The target is a sensor of blue light using FAD from Fulvimarina manganoxydans.

Target sequence, possibly a single domain: MRHICYTSYGKTIDLNVFYSIVDHANRKNAALGIGGEISFHDQSLTQILEGPEEALATLMDAIWRDERHDGIVVISDFSIETTHFRNFGMALVHPLDLARHSIAISAAHRQPRRDAEEARYVRALMRSMPRQGPHGFRHKTGA

Starting nanobody, numbered sequentially rather than by an antibody scheme: EVQLVESGGGLVQAGGSLRLSCVASGITLRGNLLAWYRQPPGNERDWVATIDGDKTFYADSVKGRFTVSRDNAKNTLYLQMNSLEPEDTATYYCWDVDDNIWGQGTLVTVSS

Computed backbone of the complex, before any changes:
């Protein structure tokens, strides 16, 4: 199993196009044993993906080639024993919830003894959403 | 009318083999993304295997034991299940992912 979190700039994506992308990805990811979450805010896409190594490698190749976004930044990429998501597919979530989940997963992976600190940090992130929201998820490459 | 119909389920002893079939009518399976899911008693549906063109993908729990295949001439998706274990007991569903159509399921029971 592999865990990936990335962000990108949705250069040709409006909300209707985004919802169509989510619906299609939900079915295709479920068919490949991939679970995860996606958010879209202020042209910034963020996605968590977990699944079999080979399926994720194929999916990431398609993501890198997709011309509807650019400026991909991989935030995290590591091996896991079991997925953190109960359901296969792709869930649309609020950017702060996705950030909280990514931080919690990364913390558990690196240093399990820090779970209480990371949980406190994630709660603080949620309460300060205006400070973390658009700026924290904006695409950095100016493309 | 569009249907997917699974067959080939039944009672089998541990270590045995079964081949499941999923026959499509009213649609063609050629070129479609096709999957097998299973639902163990009292649990959620769980992914088993997928075929996408010439590529196949398997859940870790079945890899090396199960083989998914397609016969376009018969408009049929197959699941060959070898070395069956009691944990493989479930209702097995085929899914045409592109058309978002599920079959009714076929029960597989693996006894010790």
């Amino acid at each position: 199993m592999r865990h990936i979190c990335y962000t990108s700039y949705g250069k040709t994506i409006d909300l209707n196009v985004f919802y169509s992308i989510v619906d299609h990805a939900n079915r295709k990811n479920a068919a490949l044993g991939i679970g995860g979450e996606i958010s879209f805010h202020d042209q910034s896409l963020t996605q968590i993906l977990e699944g079999p190594e080979e399926a994720l490698a194929t999916l990431m190749d398609a993501i890198w080639r997709d011309e509807r976004h650019d400026g991909i930044v991989v935030i995290s990429d590591f091996s896991i024993e079991t997925t953190h998501f109960r359901n296969f597919g792709m869930a649309l979530v609020h950017p702060l919830d996705l950030a909280r989940h990514s931080i919690a997963i990364s913390a558990a992976h690196r240093q399990p003894r820090r779970d209480a600190e990371e949980a406190r940090y994630v709660r603080a992130l949620m309460r300060s959403m205006p400070r973390q929201g658009p700026h924290g998820f904006r695409h950095k490459t100016g493309a | 009318e569009v249907q997917l119909v699974e067959s080939g389920g039944g009672l089998v002893q541990a270590g045995g083999s079964l081949r499941l079939s999923c026959v499509a009518s009213g649609i063609t399976l050629r070129g479609n993304l096709l999957a097998w899911y299973r639902q163990p008693p009292g649990n959620e549906r769980d992914w088993v295997a997928t075929i996408d063109g010439d590529k196949t993908f398997y859940a870790d729990s079945v890899k090396g034991r199960f083989t998914v295949s397609r016969d376009n001439a018969k408009n049929t998706l197959y699941l060959q299940m070898n070395s069956l274990e009691p944990e493989d007991t479930a209702t097995y569903y085929c899914w045409d992912v592109d058309d978002n159509i599920w079959g009714q399921g076929t029960l597989v029971t693996v006894s010790s």

Every structure and every effect on binding described here comes from computation, not experiment.

Adding the mutations threonine 50 to tyrosine and aspartate 52 to glycine, both in CDR2 of the binder, is predicted to make binding tighter. Thr50 touches target Ala31 and hydrogen-bonds to its backbone; Tyr50 gives up that bond but lies against both Ala31 and Leu32. Binder Leu33 loses contact with Ala31, and position 52 has no stable partner either way. Broader nonpolar coverage by the ring may explain the gain, although the two mutations are not separated. This mutant replaces the starting design as the reference.

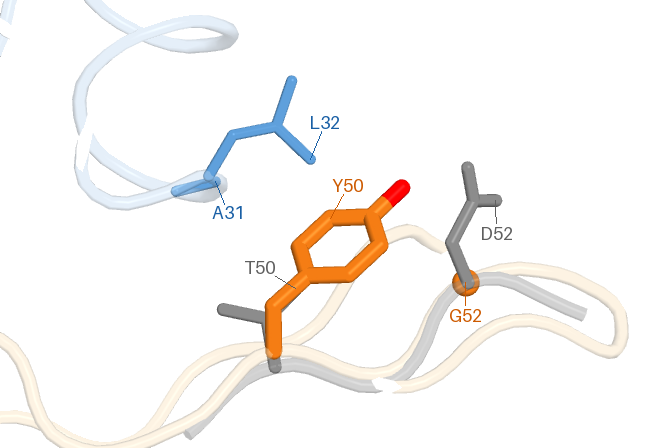
Threonine 50 to tyrosine and aspartate 52 to glycine beside target Ala31 and Leu32, with old side chains gray, new ones orange and target residues blue. Throughout, dashed lines are the polar contacts of just the one model drawn; a bond that most other predictions lack is treated as absent in the text.

Under tyrosine 50 to threonine and, in CDR3, aspartate 98 to tyrosine, predicted affinity goes down sharply. In the reference, Tyr50 covers target Ala31 and Leu32, while Asp98 makes no lasting contact. The mutant cannot be placed reliably on the target, so its contacts are unknown.

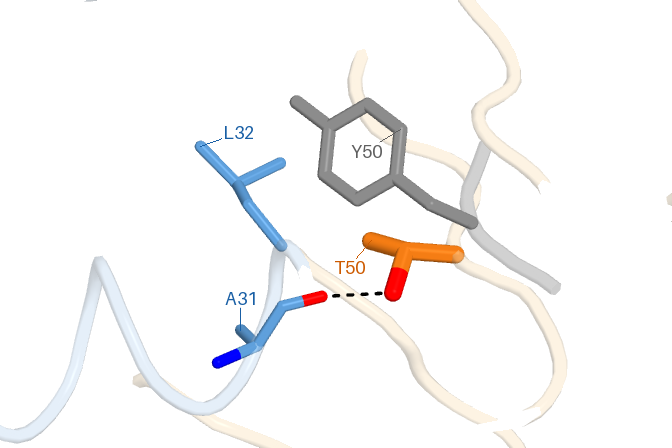
Tyrosine 50 to threonine, with target Ala31 and Leu32.

Should the binder carry alanine 35 to tryptophan in CDR1 and asparagine 100 to glutamine in CDR3, its affinity is expected to fall steeply. Ala35 rests against target Ala31, and Asn100 against target Arg27. No dependable complex emerges, perhaps because an indole cannot fit where a methyl group sits.

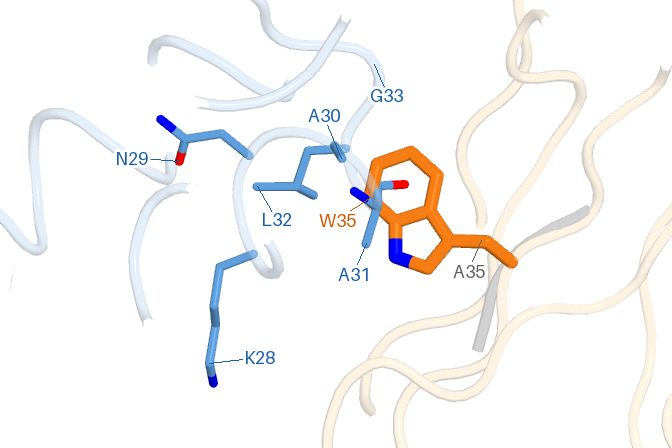
Alanine 35 to tryptophan, with target residues Lys28 through Gly33.

According to the prediction, alanine 35 to serine with aspartate 98 to tyrosine makes the binder far worse at holding the target. The bound arrangement is uncertain. Serine would bring a hydroxyl into a nonpolar contact with target Ala31, but bulky Tyr98, now present in two large losses, is equally suspect.

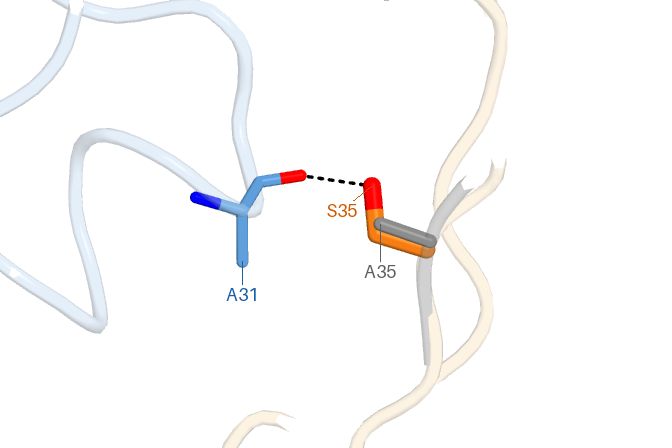
Alanine 35 to serine, with target Ala31.

In terms of binding, the mutant with threonine 28 to serine and asparagine 32 to aspartate is predicted to be improved. Neither CDR1 position holds a steady contact before or after, although the backbone of binder Val97 gains a hydrogen bond to target Arg27. Direct contacts at the mutated sites do not explain the gain, which might reflect loop shape or charge. Both mutations enter the reference.

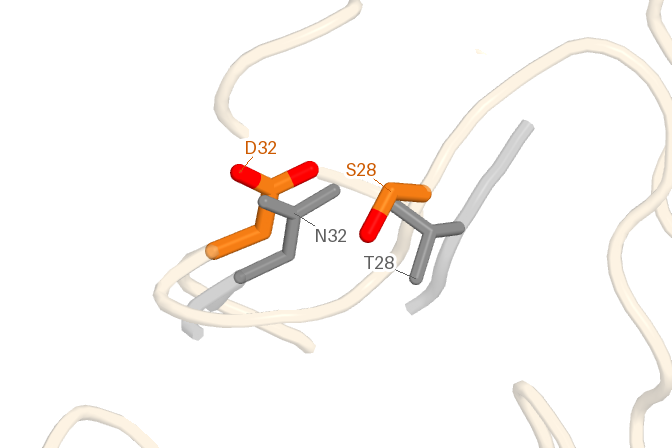
Threonine 28 to serine and asparagine 32 to aspartate, with no target residue near enough to draw.

With leucine 33 to glycine in CDR1 and tryptophan 95 to tyrosine in CDR3 in place, computed binding falls greatly. Leu33 has no stable partner, whereas Trp95 spans target Arg27, Ala30 and Ala31. The mutant finds no well-defined position. A smaller ring may cover this helical patch poorly, and glycine may loosen its loop.

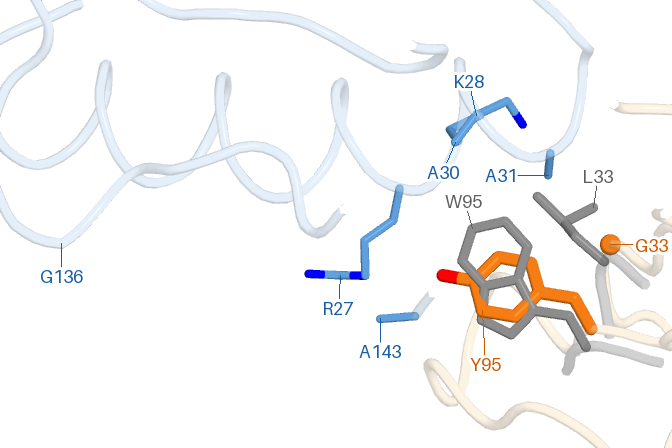
Leucine 33 to glycine and tryptophan 95 to tyrosine, with target residues including Arg27, Lys28, Ala30 and Ala31.

Introducing tyrosine 50 to phenylalanine and asparagine 100 to tyrosine is expected to make binding much weaker. The first removes the hydroxyl from the ring over target Ala31 and Leu32, and the second enlarges the side chain beside target Arg27. Without a trustworthy model of the complex, either could be responsible.

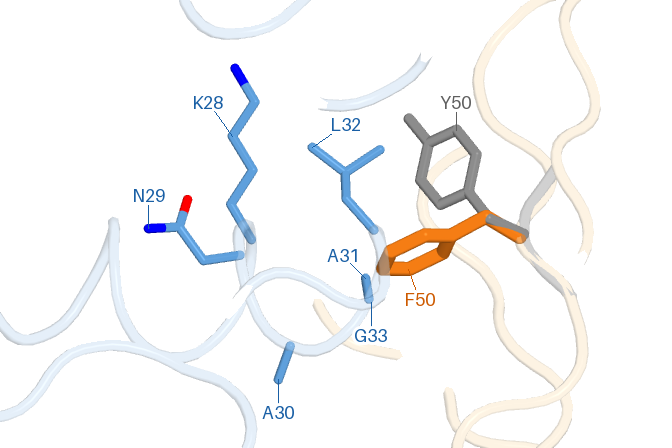
Tyrosine 50 to phenylalanine, with target residues Lys28 through Gly33.

Under tyrosine 50 to lysine and asparagine 100 to serine, modelled affinity drops far below that of the reference. The new contacts are unresolved. Lysine would replace the ring on target Ala31 and Leu32 with a flexible cation near target Lys28, plausibly a poor match, and serine may be too short to reach target Arg27.

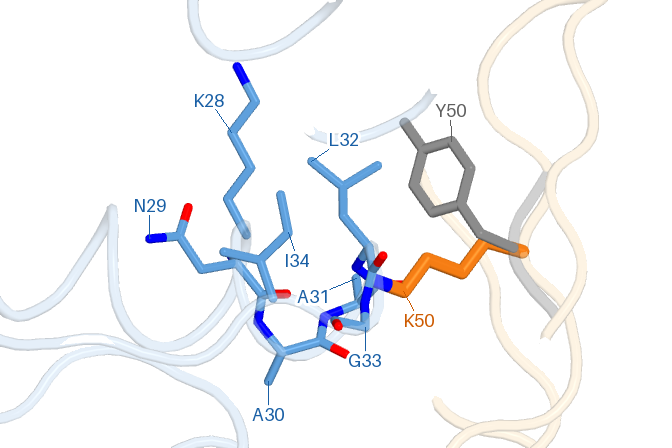
Tyrosine 50 to lysine, with target residues Lys28 through Ile34.

If the binder carries leucine 33 to phenylalanine and asparagine 100 to aspartate, its affinity is predicted to fall. Phe33, like leucine, has no lasting contact. Asp100 stays against target Arg27 and adds a salt bridge to it, so the contacts do not explain the loss. A new ion pair does not guarantee a better design.

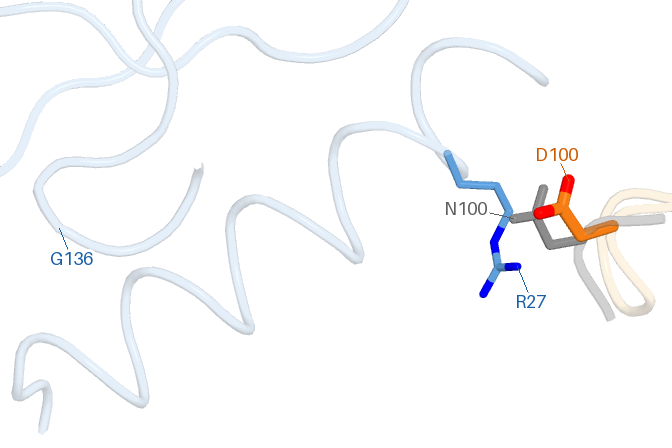
Asparagine 100 to aspartate, with target Arg27 and Gly136.

By the prediction, tyrosine 50 to tryptophan and phenylalanine 57 to tyrosine, both in CDR2, leave the binder much worse at holding the target. In the reference both rings meet target Leu32, with Phe57 also reaching Glu54, Ala55 and Thr58. The mutant has no reliable placement; enlarging both rings may crowd their shared surface.

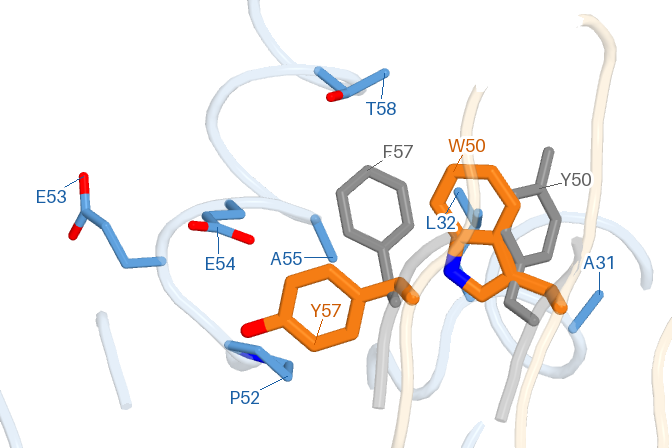
Tyrosine 50 to tryptophan and phenylalanine 57 to tyrosine, with target residues including Ala31, Leu32, Glu54 and Ala55.

As for binding, the mutant with leucine 33 to aspartate and aspartate 98 to proline is computed to be improved. Where Leu33 has no steady partner, Asp33 forms a salt bridge with target Lys28, and binder Tyr50 gains a hydrogen bond to the same lysine. Pro98 grazes target Arg27, whereas Asp98 has no stable contact. Charge pairing is the likeliest explanation, though proline may also stiffen CDR3. This mutant becomes the reference.

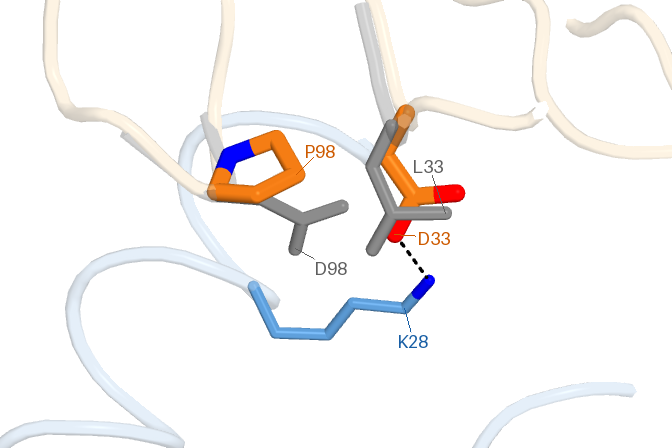
Leucine 33 to aspartate and aspartate 98 to proline, with target Lys28.

With serine 28 to threonine and aspartate 33 to isoleucine in place, predicted binding falls sharply. Ser28 has no steady contact, but Asp33 pairs with target Lys28, which isoleucine cannot do. The complex is now poorly defined. Since earlier references tolerate leucine here, the lost charge may be only part of the cause.

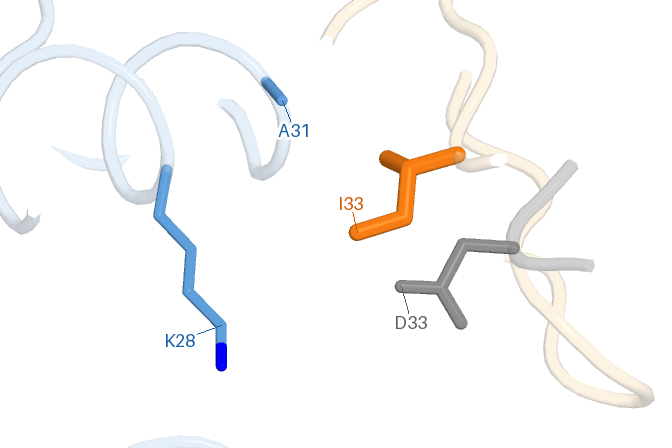
Aspartate 33 to isoleucine, with target Lys28 and Ala31.

Adding phenylalanine 57 to tryptophan and proline 98 to leucine is predicted to weaken binding greatly. Phe57 fits against target Leu32, Glu54 and Ala55, and Pro98 only brushes target Arg27. No credible binding mode results; the indole may be too large, or the loop may lose the restraint of proline.

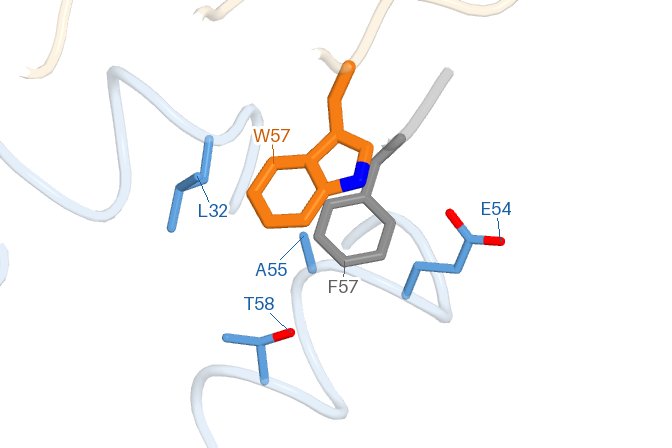
Phenylalanine 57 to tryptophan, with target Leu32, Glu54, Ala55 and Thr58.

Under aspartate 33 to arginine and phenylalanine 57 to methionine, computed affinity goes down steeply. The mutant's contacts cannot be established. Arginine would turn attraction to target Lys28 into repulsion, while methionine would trade the flat ring on target Leu32 for a flexible chain.

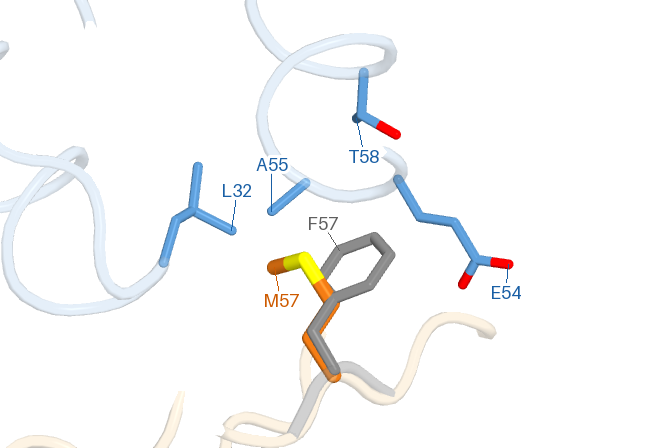
Phenylalanine 57 to methionine, with target Leu32, Glu54, Ala55 and Thr58.

Should the binder carry phenylalanine 57 to tyrosine and tryptophan 95 to glutamine, its affinity is expected to fall by a wide margin. Its position on the target is unclear. Both mutations add polarity, which may suit neither target Leu32 and Ala55 beneath Phe57 nor target Ala30 and Ala31 beneath Trp95.

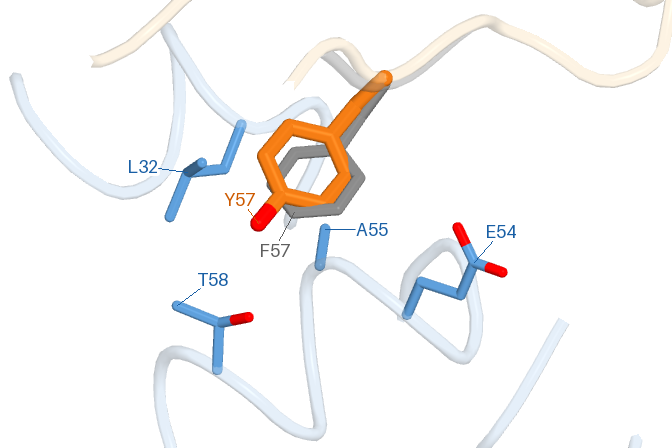
Phenylalanine 57 to tyrosine, with target Leu32, Glu54, Ala55 and Thr58.

According to the prediction, lysine 55 to histidine and phenylalanine 57 to threonine, both in CDR2, make the binder far worse at holding the target. Lys55 lies against target Thr58, whereas His55 only skims Glu54 and Thr58. Thr57 loses target Ala55 and scarcely reaches Leu32 and Glu54, suggesting that the shorter side chains leave this surface underpacked.

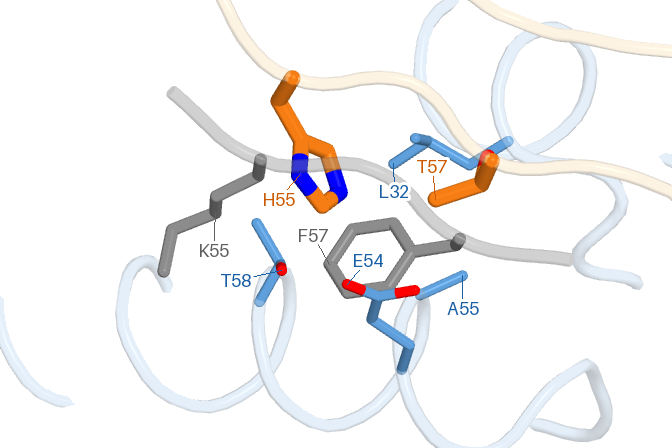
Lysine 55 to histidine and phenylalanine 57 to threonine, with target Leu32, Glu54, Ala55 and Thr58.

The best design overall carries Ser28, Asp32, Asp33, Tyr50, Gly52 and Pro98. It is predicted to bind far better than the starting nanobody, and its interface is modelled with confidence.

Final sequence: EVQLVESGGGLVQAGGSLRLSCVASGISLRGDDLAWYRQPPGNERDWVAYIGGDKTFYADSVKGRFTVSRDNAKNTLYLQMNSLEPEDTATYYCWDVPDNIWGQGTLVTVSS

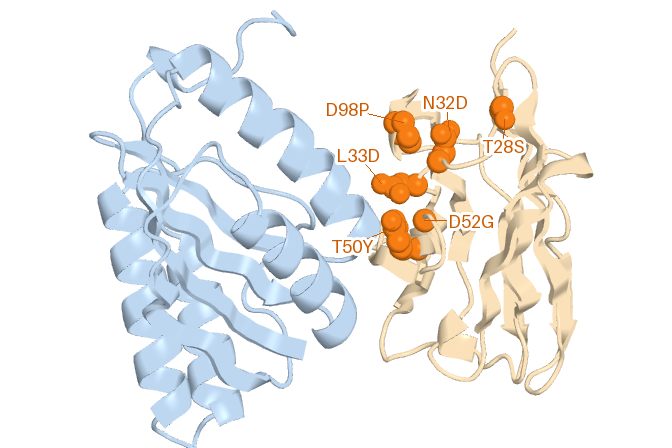
The whole final complex, with the target pale blue, the binder pale orange and side chains that differ from the start as orange spheres.

The predictions favor a binder that covers the target's helical stretch from Arg27 to Leu32 with aromatic side chains: Trp95 over Arg27, Ala30 and Ala31, Tyr50 over Ala31 and Leu32, and Phe57 bridging Leu32 to Glu54 and Ala55. Framework Tyr37 and Trp47, never mutated, hydrogen-bond to the target backbone at Ala30 and Ala31, respectively, and both touch target Phe88.

Around this core, the favored design meets basic residues with acidic ones: Asp33, supported by Tyr50, engages target Lys28, and framework Glu44 pairs with target Arg86. Target Arg27, however, is met by neutral Val97 and Asn100, and target Thr58 by the long side chain of Lys55. Because mutations come only in pairs, single-residue preferences remain inferences, but the predictions argue against replacing the rings at binder positions 50, 57 and 95, enlarging Ala35, exchanging Asn100, placing tyrosine or leucine at 98, or removing the negative charge at 33.